# Swapping side chains on a nanobody against HicA

The target is the HicA toxin of a Thermococcus toxin-antitoxin system: MPMKRDHLVSTLTSKGFQKVTNRDHDWFFFVDPHTGEVYTQIRTKLSRGKKYKTLSDDLLQKIRRQLKFENKKQFTDYIKCTYTHVDHYNSLKQRGLI

The starting nanobody, numbered sequentially along its chain: QVQLVESGGGLVQAGGSLRLSCAASGYTIDDYVHGWFRQAPGKEREGVAAMVDGGSLLLYADSVKGRFTISRDKGKNTVYLQMDSLKPEDTATYYCAAFPQDDTSGKYEHWGQGTQVTVSS

Predicted structure:
Amino acid sequence: MPMKRDHLVSTLTSKGFQKVTNRDHDWFFFVDPHTGEVYTQIRTKLSRGKKYKTLSDDLLQKIRRQLKFENKKQFTDYIKCTYTHVDHYNSLKQRGLI
Amino acid sequence: QVQLVESGGGLVQAGGSLRLSCAASGYTIDDYVHGWFRQAPGKEREGVAAMVDGGSLLLYADSVKGRFTISRDKGKNTVYLQMDSLKPEDTATYYCAAFPQDDTSGKYEHWGQGTQVTVSS
């Protein structure tokens, strides 16, 4: 299902990702919930502009994989706030990704 | 083959400066994300600075902001870490690391062997 860009951005910035912006993109990097360390290897970028207001399913799958959510359900749970910033930290740590 | 070679470490008095170099071979540096990391004895390795998107995005750990500057020289295919106002707490082995910007592995794939920085009081 397509999703609003602004909803995803709001979710990411409130739940464990730091937004950093350059001319063409908003970049999102995972932040350690305990130390504040920024993990540059766990990241995605989003284009700006009117034609990017809605994110396609294909792009959402790319974003999910880049942010290392294990499957679509886990990513959906994250967006619906039942899977937390700390939950994702624990998953990434257990998998040796951070 | 991708290789990263650090240099420029050494012993310096508190308040001093060092410039670390990370000579890269086997790729064009603007196509990769670059990070500087450090590890002190008994501590976890931590990210210090990063260069993303060909240098249009620079990130720093709060503990080094305003004192450390990441940069690069495209002609020499080299990434630098300028470290000013050094403190004893900056004493660590410093590593450069990189991964391709389009990589989806979620890991820094390439690491140098590290260079020691020792800051005396």

All structures and binding outcomes here are computed predictions, with no measurements behind them.

## Val52Gln/Asp102Glu/Gly106Asp

How would Val52Gln/Asp102Glu/Gly106Asp change the interaction? It is predicted to weaken it greatly, leaving no reliable pose. In the starting design, our first reference, CDR2's Val52 rests against the target's Trp27 and Phe29, while CDR3's Asp102 and Gly106 only graze the surface. Polar glutamine may suit that aromatic patch poorly, but no swap is isolated.

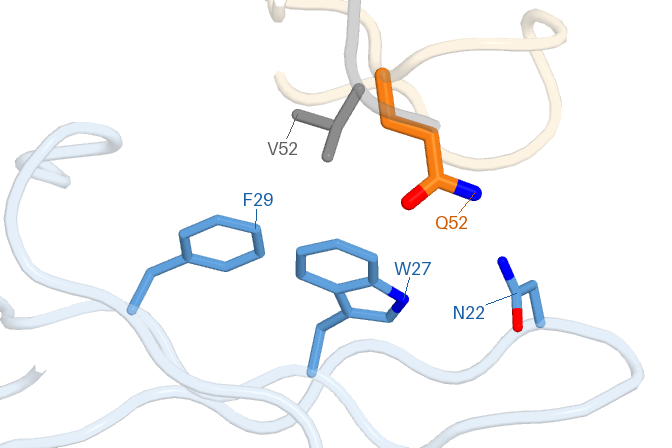
Val52Gln laid onto the earlier pose near Asn22, Trp27 and Phe29, with the old side chain gray, the new one orange and target residues blue. These views use one predicted model apiece and draw its polar contacts as dashes; the text goes by what most predictions agree on, which may be fewer bonds.

## Phe99Glu

What verdict does Phe99Glu get? Very favourable: predicted binding rises sharply. CDR3's Phe99 lies against the target's Thr40, Gln41 and Arg43. Glutamate keeps only the arginine, but forms a salt bridge with it, which probably outweighs the lost packing. The binder's Val33 and Pro100 also engage Arg43, and its Gln101 meets the target's Trp27. This candidate becomes the reference.

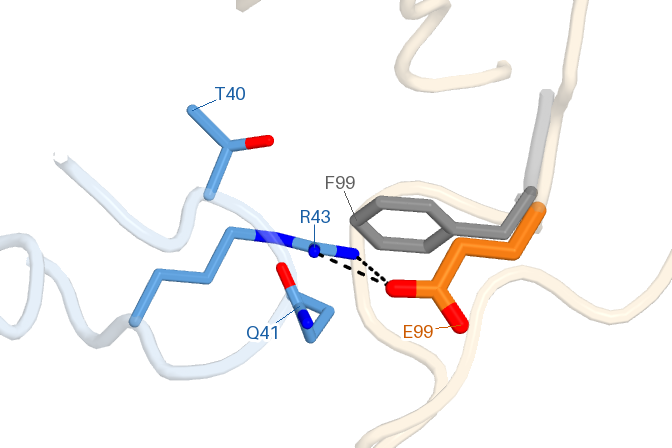
Phe99Glu with the target's Thr40, Gln41 and Arg43.

## Asp53Ile

Is the Asp53Ile variant going to bind worse? Yes, much worse in the prediction, with no convincing pose. CDR2's Asp53 hydrogen-bonds to the target's Asn22 and leans on its Trp27. Isoleucine's side chain cannot hydrogen-bond, a likely reason for the loss.

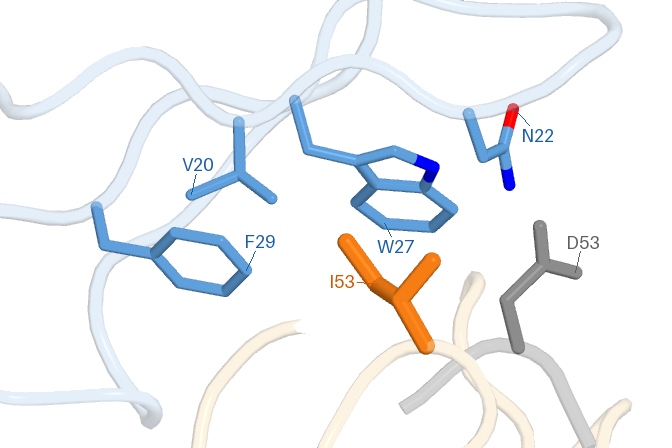
Asp53Ile with the target's Val20, Asn22, Trp27 and Phe29.

## Gln101Glu/Thr104Asp/Lys107Gly

What happens if we go with Gln101Glu/Thr104Asp/Lys107Gly in CDR3? Predicted binding gets weaker. Position 101 trades a backbone hydrogen bond with the target's Arg43 for a salt bridge to Lys45, and position 104 trades one with Lys68 for a bridge to Arg65. Glycine gives up most of Lys107's contact with the target's Leu97. The new charge pairs apparently don't cover the losses, so the reference stays.

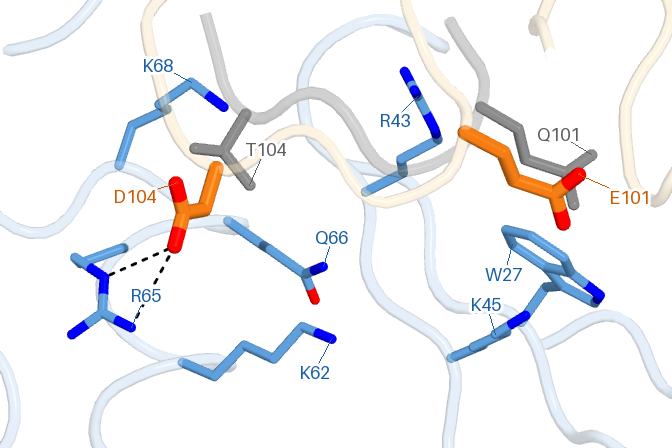
Thr104Asp and Gln101Glu amid target residues including Trp27, Arg43, Lys45, Arg65 and Lys68.

## Thr104Asp/Lys107Gly

Does Thr104Asp/Lys107Gly compromise binding? Yes, the predicted loss is large. Asp104 bridges to the target's Arg65 but drops threonine's contacts with Gln66 and Lys68, and Gly107 leaves Leu97 to merely brush Gln41. The previous candidate fares less badly, suggesting that its Glu101 softens the damage.

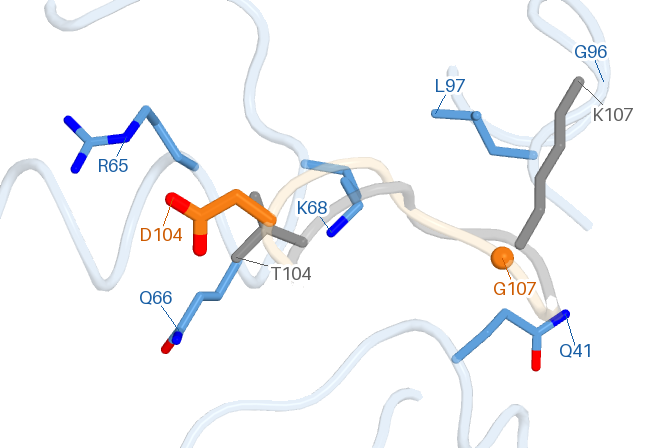
Thr104Asp and Lys107Gly near the target's Gln41, Arg65, Gln66, Lys68 and Leu97.

## Lys107Gly

How would Lys107Gly alone change the interaction? It is expected to weaken it considerably. Lysine's long side chain no longer lies along the target's Leu97, and the binder's Thr104 loses its backbone hydrogen bond with the target's Lys68. In this loop, glycine seems to offer nothing in exchange.

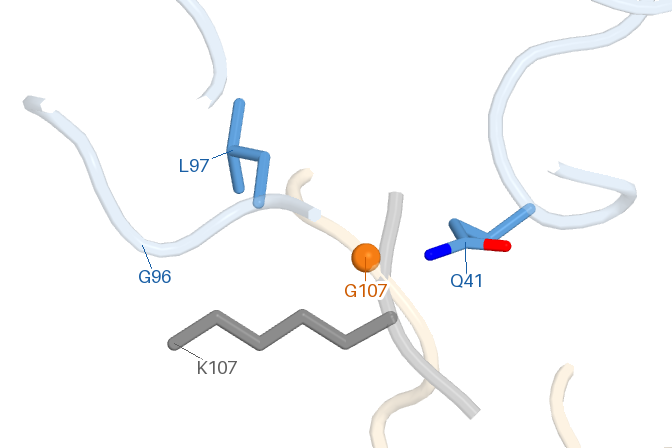
Lys107Gly with the target's Gln41, Gly96 and Leu97.

## Thr104Asp

What is the verdict on Thr104Asp alone? Very unfavourable: computed binding falls steeply. Like threonine, aspartate touches the target's Gln66 and makes the backbone hydrogen bond with Lys68. It finds no salt bridge, but the contacts don't explain so large a drop.

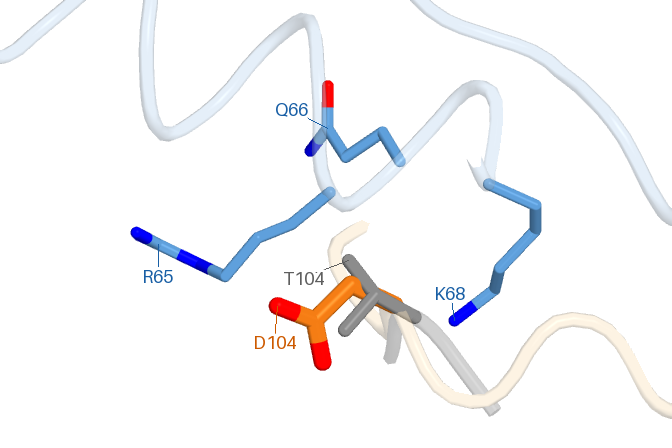
Thr104Asp with the target's Arg65, Gln66 and Lys68.

## Asp53Gly

Will Asp53Gly bind worse? Yes, far worse by prediction, and no dependable pose emerges. Glycine removes the side chain that meets the target's Asn22 and Trp27. Since isoleucine also loses, aspartate's polar end probably matters more than size.

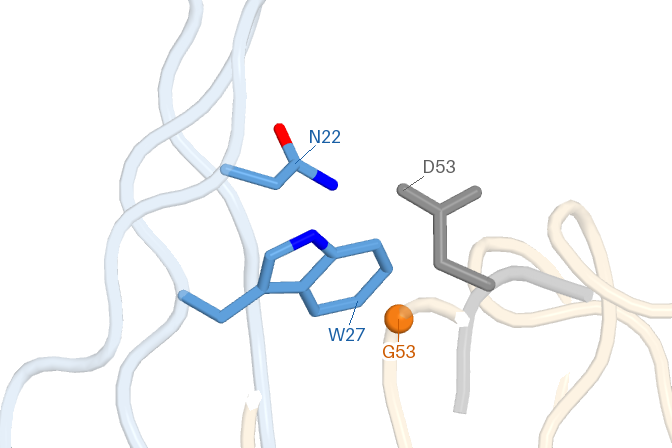
Asp53Gly with the target's Asn22 and Trp27.

## Glu99Asp/Thr104Asp

What happens with Glu99Asp/Thr104Asp? Predicted binding improves. The shorter Asp99 keeps the salt bridge to the target's Arg43, while Asp104 bridges to Arg65 and retains the Gln66 and Lys68 contacts. The binder's Asp53 adds hydrogen bonds to the target's His25 and Trp27, although its Asp102 loses a bridge to Lys45.

Thr104Asp alone is costly, so the shorter acid at 99 may let the loop settle differently. Glu99Asp is not tested by itself, and both swaps enter the new reference.

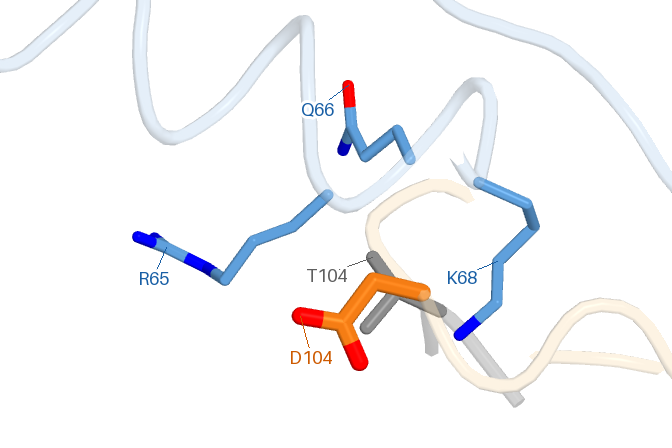
Thr104Asp in this candidate, with the target's Arg65, Gln66 and Lys68.

## Ser56Leu/Gly106Gln

Does Ser56Leu/Gly106Gln compromise binding? Yes, severely, in the model. Leucine cannot keep the hydrogen bond from CDR2's Ser56 to the target's Asn22, and Asp53's bonds to the target's His25 and Trp27 also go. Gln106 reaches the target's Leu97, which glycine only skims. The lost hydrogen bonds are a plausible cause, though either swap could be responsible.

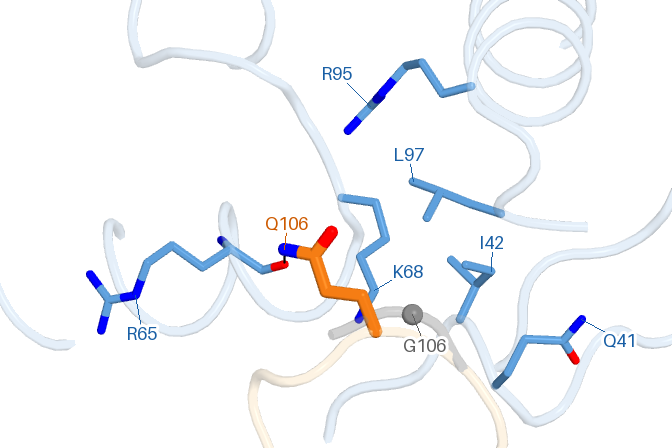
Gly106Gln near target residues including Gln41, Ile42, Lys68 and Leu97.

## Lys107Gly with Asp99 and Asp104 in place

How would Lys107Gly change the interaction now? Predicted binding stays about level. The contact with the target's Leu97 goes, but glycine's backbone hydrogen-bonds to the target's Gln41 main chain and to Arg43, and the binder's Asp104 gains a salt bridge to Lys62. These gains seem to offset the losses, so a swap's cost can depend on its neighbours. The reference is unchanged.

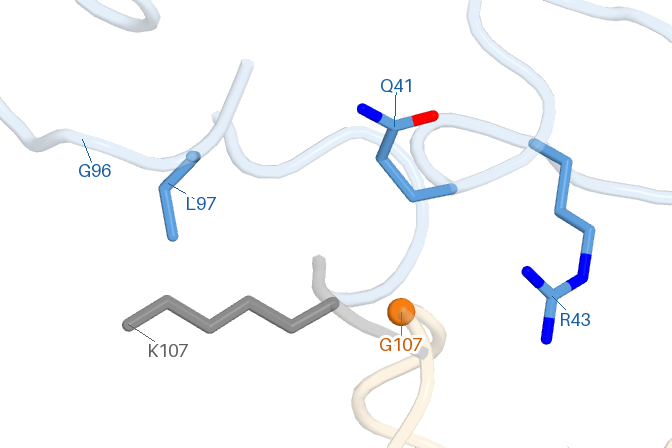
Lys107Gly with the target's Gln41, Arg43, Gly96 and Leu97.

## Ser105Thr/Lys107Gly/Glu109Lys

What verdict does Ser105Thr/Lys107Gly/Glu109Lys earn? Favourable: predicted binding goes up. Thr105 makes a backbone hydrogen bond with the target's Lys68, which serine hardly reaches, and Gly107 again exchanges Leu97 for Gln41 and Arg43. Position 109 has no lasting target contact before or after. As Lys107Gly alone is neutral, the gain appears to need one or both of the other swaps. All three join the reference.

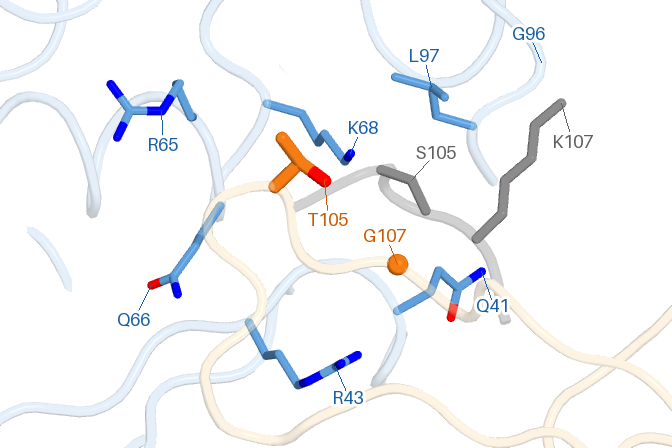
Lys107Gly and Ser105Thr near target residues including Gln41, Arg43, Lys68 and Leu97.

## Gln101Arg/Gly107Arg/Tyr108Phe

Is Gln101Arg/Gly107Arg/Tyr108Phe going to bind worse? Yes, predicted binding collapses, with no trustworthy pose. In the reference, Gln101 touches the target's Trp27, Gly107 bonds to Gln41 and Arg43, and Tyr108 hydrogen-bonds to Thr40. Phenylalanine lacks tyrosine's hydroxyl, and the arginines bring bulk and positive charge to an already basic surface. Any of these could contribute.

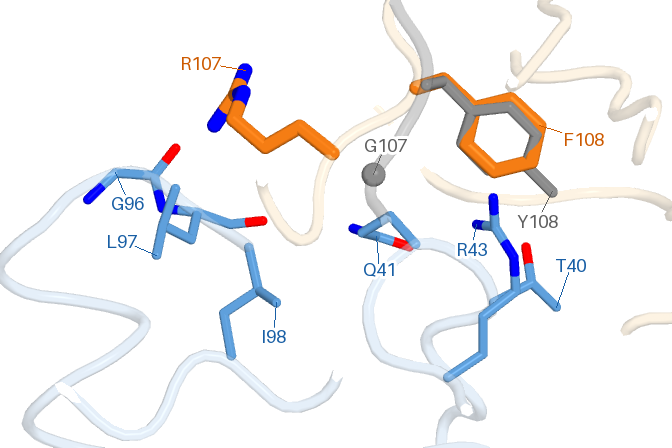
Tyr108Phe and Gly107Arg laid onto the earlier pose near the target's Thr40, Gln41, Arg43 and Leu97.

## Asp102Ser/Asp104Ile

What happens if we choose Asp102Ser/Asp104Ile? Modelled binding weakens. Position 102 stays marginal, but Ile104 abandons aspartate's salt bridges to the target's Lys62 and Arg65 and sits against Trp27, Thr44 and Gln66 instead. The binder's Leu57 also slips off the target's Thr21 and Asn22. The new packing probably fails to replace the charge pairing, though neither swap is isolated.

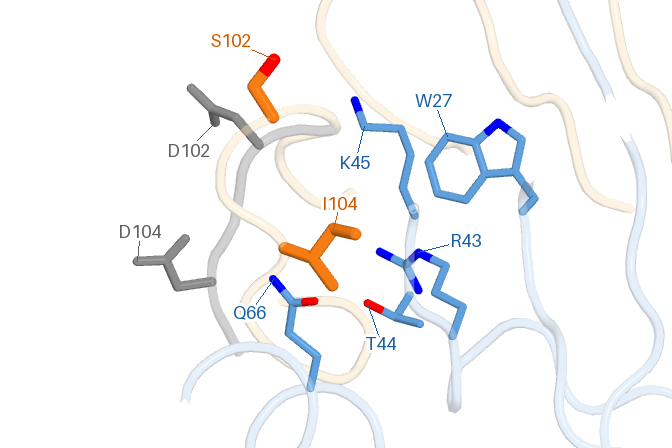
Asp104Ile and Asp102Ser, with the old binder laid onto the new pose, near the target's Trp27, Thr44, Lys45 and Gln66.

## Val33Gln/Asp53Lys

Does Val33Gln/Asp53Lys compromise binding? Yes, the predicted loss is large, and the pose becomes uncertain. CDR1's Val33 nestles against the target's Trp27 and Arg43, while Asp53 hydrogen-bonds to Asn22, His25 and Trp27. Reversing the charge at 53 fits the earlier losses there, but the larger, polar Gln33 may hurt too.

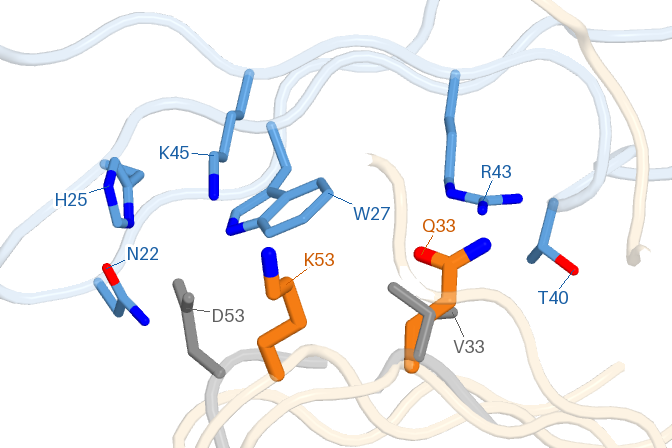
Val33Gln and Asp53Lys laid onto the earlier pose near the target's Asn22, His25, Trp27 and Arg43.

## Val52Phe/Asp102Tyr

How would Val52Phe/Asp102Tyr change the interaction? By prediction, hardly at all. Valine touches only the target's Trp27, whereas Phe52 also reaches Phe29, Thr40 and Arg43. However, the binder's Val33 loses Trp27 and Arg43, so the ring may simply take over its neighbour's role. Position 102 goes from grazing the target's Lys62 to no steady contact. The reference stays.

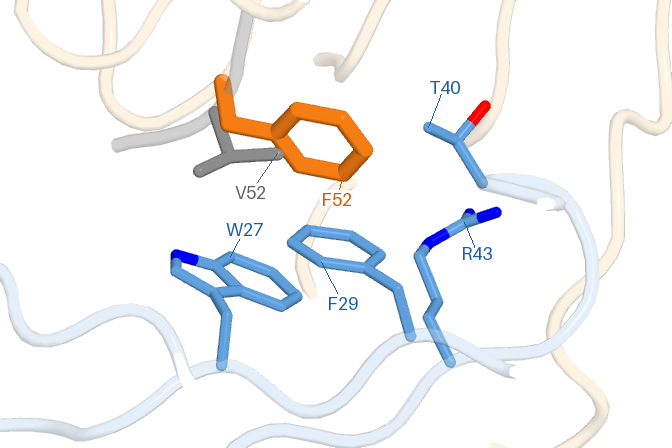
Val52Phe with the target's Trp27, Phe29, Thr40 and Arg43.

## What this target wants

The best design carries Phe99Asp/Thr104Asp/Ser105Thr/Lys107Gly/Glu109Lys. It has a confidently modelled interface and is predicted to bind far better than the start.

Its sequence is: QVQLVESGGGLVQAGGSLRLSCAASGYTIDDYVHGWFRQAPGKEREGVAAMVDGGSLLLYADSVKGRFTISRDKGKNTVYLQMDSLKPEDTATYYCAADPQDDDTGGYKHWGQGTQVTVSS

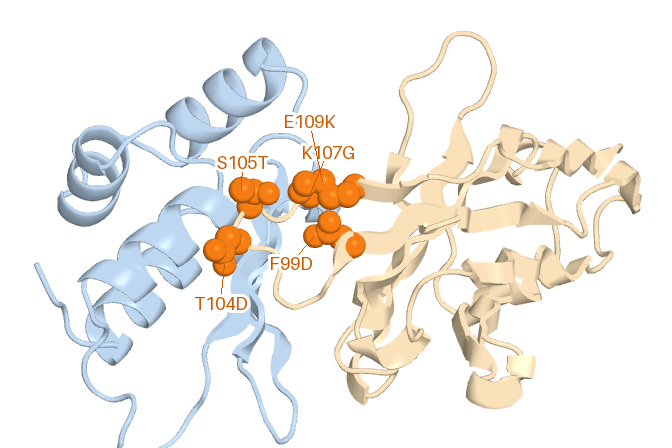
The final complex, with the target pale blue, the binder pale orange and side chains that differ from the start as orange spheres.

The predictions favour an acid at binder position 99, facing the target's Arg43. They favour another at 104, facing Lys62 and Arg65, but only alongside Asp99. In that setting, Thr105 and Gly107 supply backbone hydrogen bonds to the target's Lys68, Gln41 and Arg43, while Tyr108 keeps its bond to Thr40.

On the CDR1 and CDR2 side, the favoured designs keep Asp53 and Ser56 as polar partners for the target's Asn22. They cover its Trp27 and Phe29 with nonpolar side chains at 33, 52, 57 and 59.

The predictions argue against replacing Asp53, and against Asp104 or Gly107 while 99 is glutamate. More tentatively, they disfavour glutamine at 33 or 52, arginine at 101 or 107, and hydrophobic swaps that remove polar contacts at 56, 104 or 108.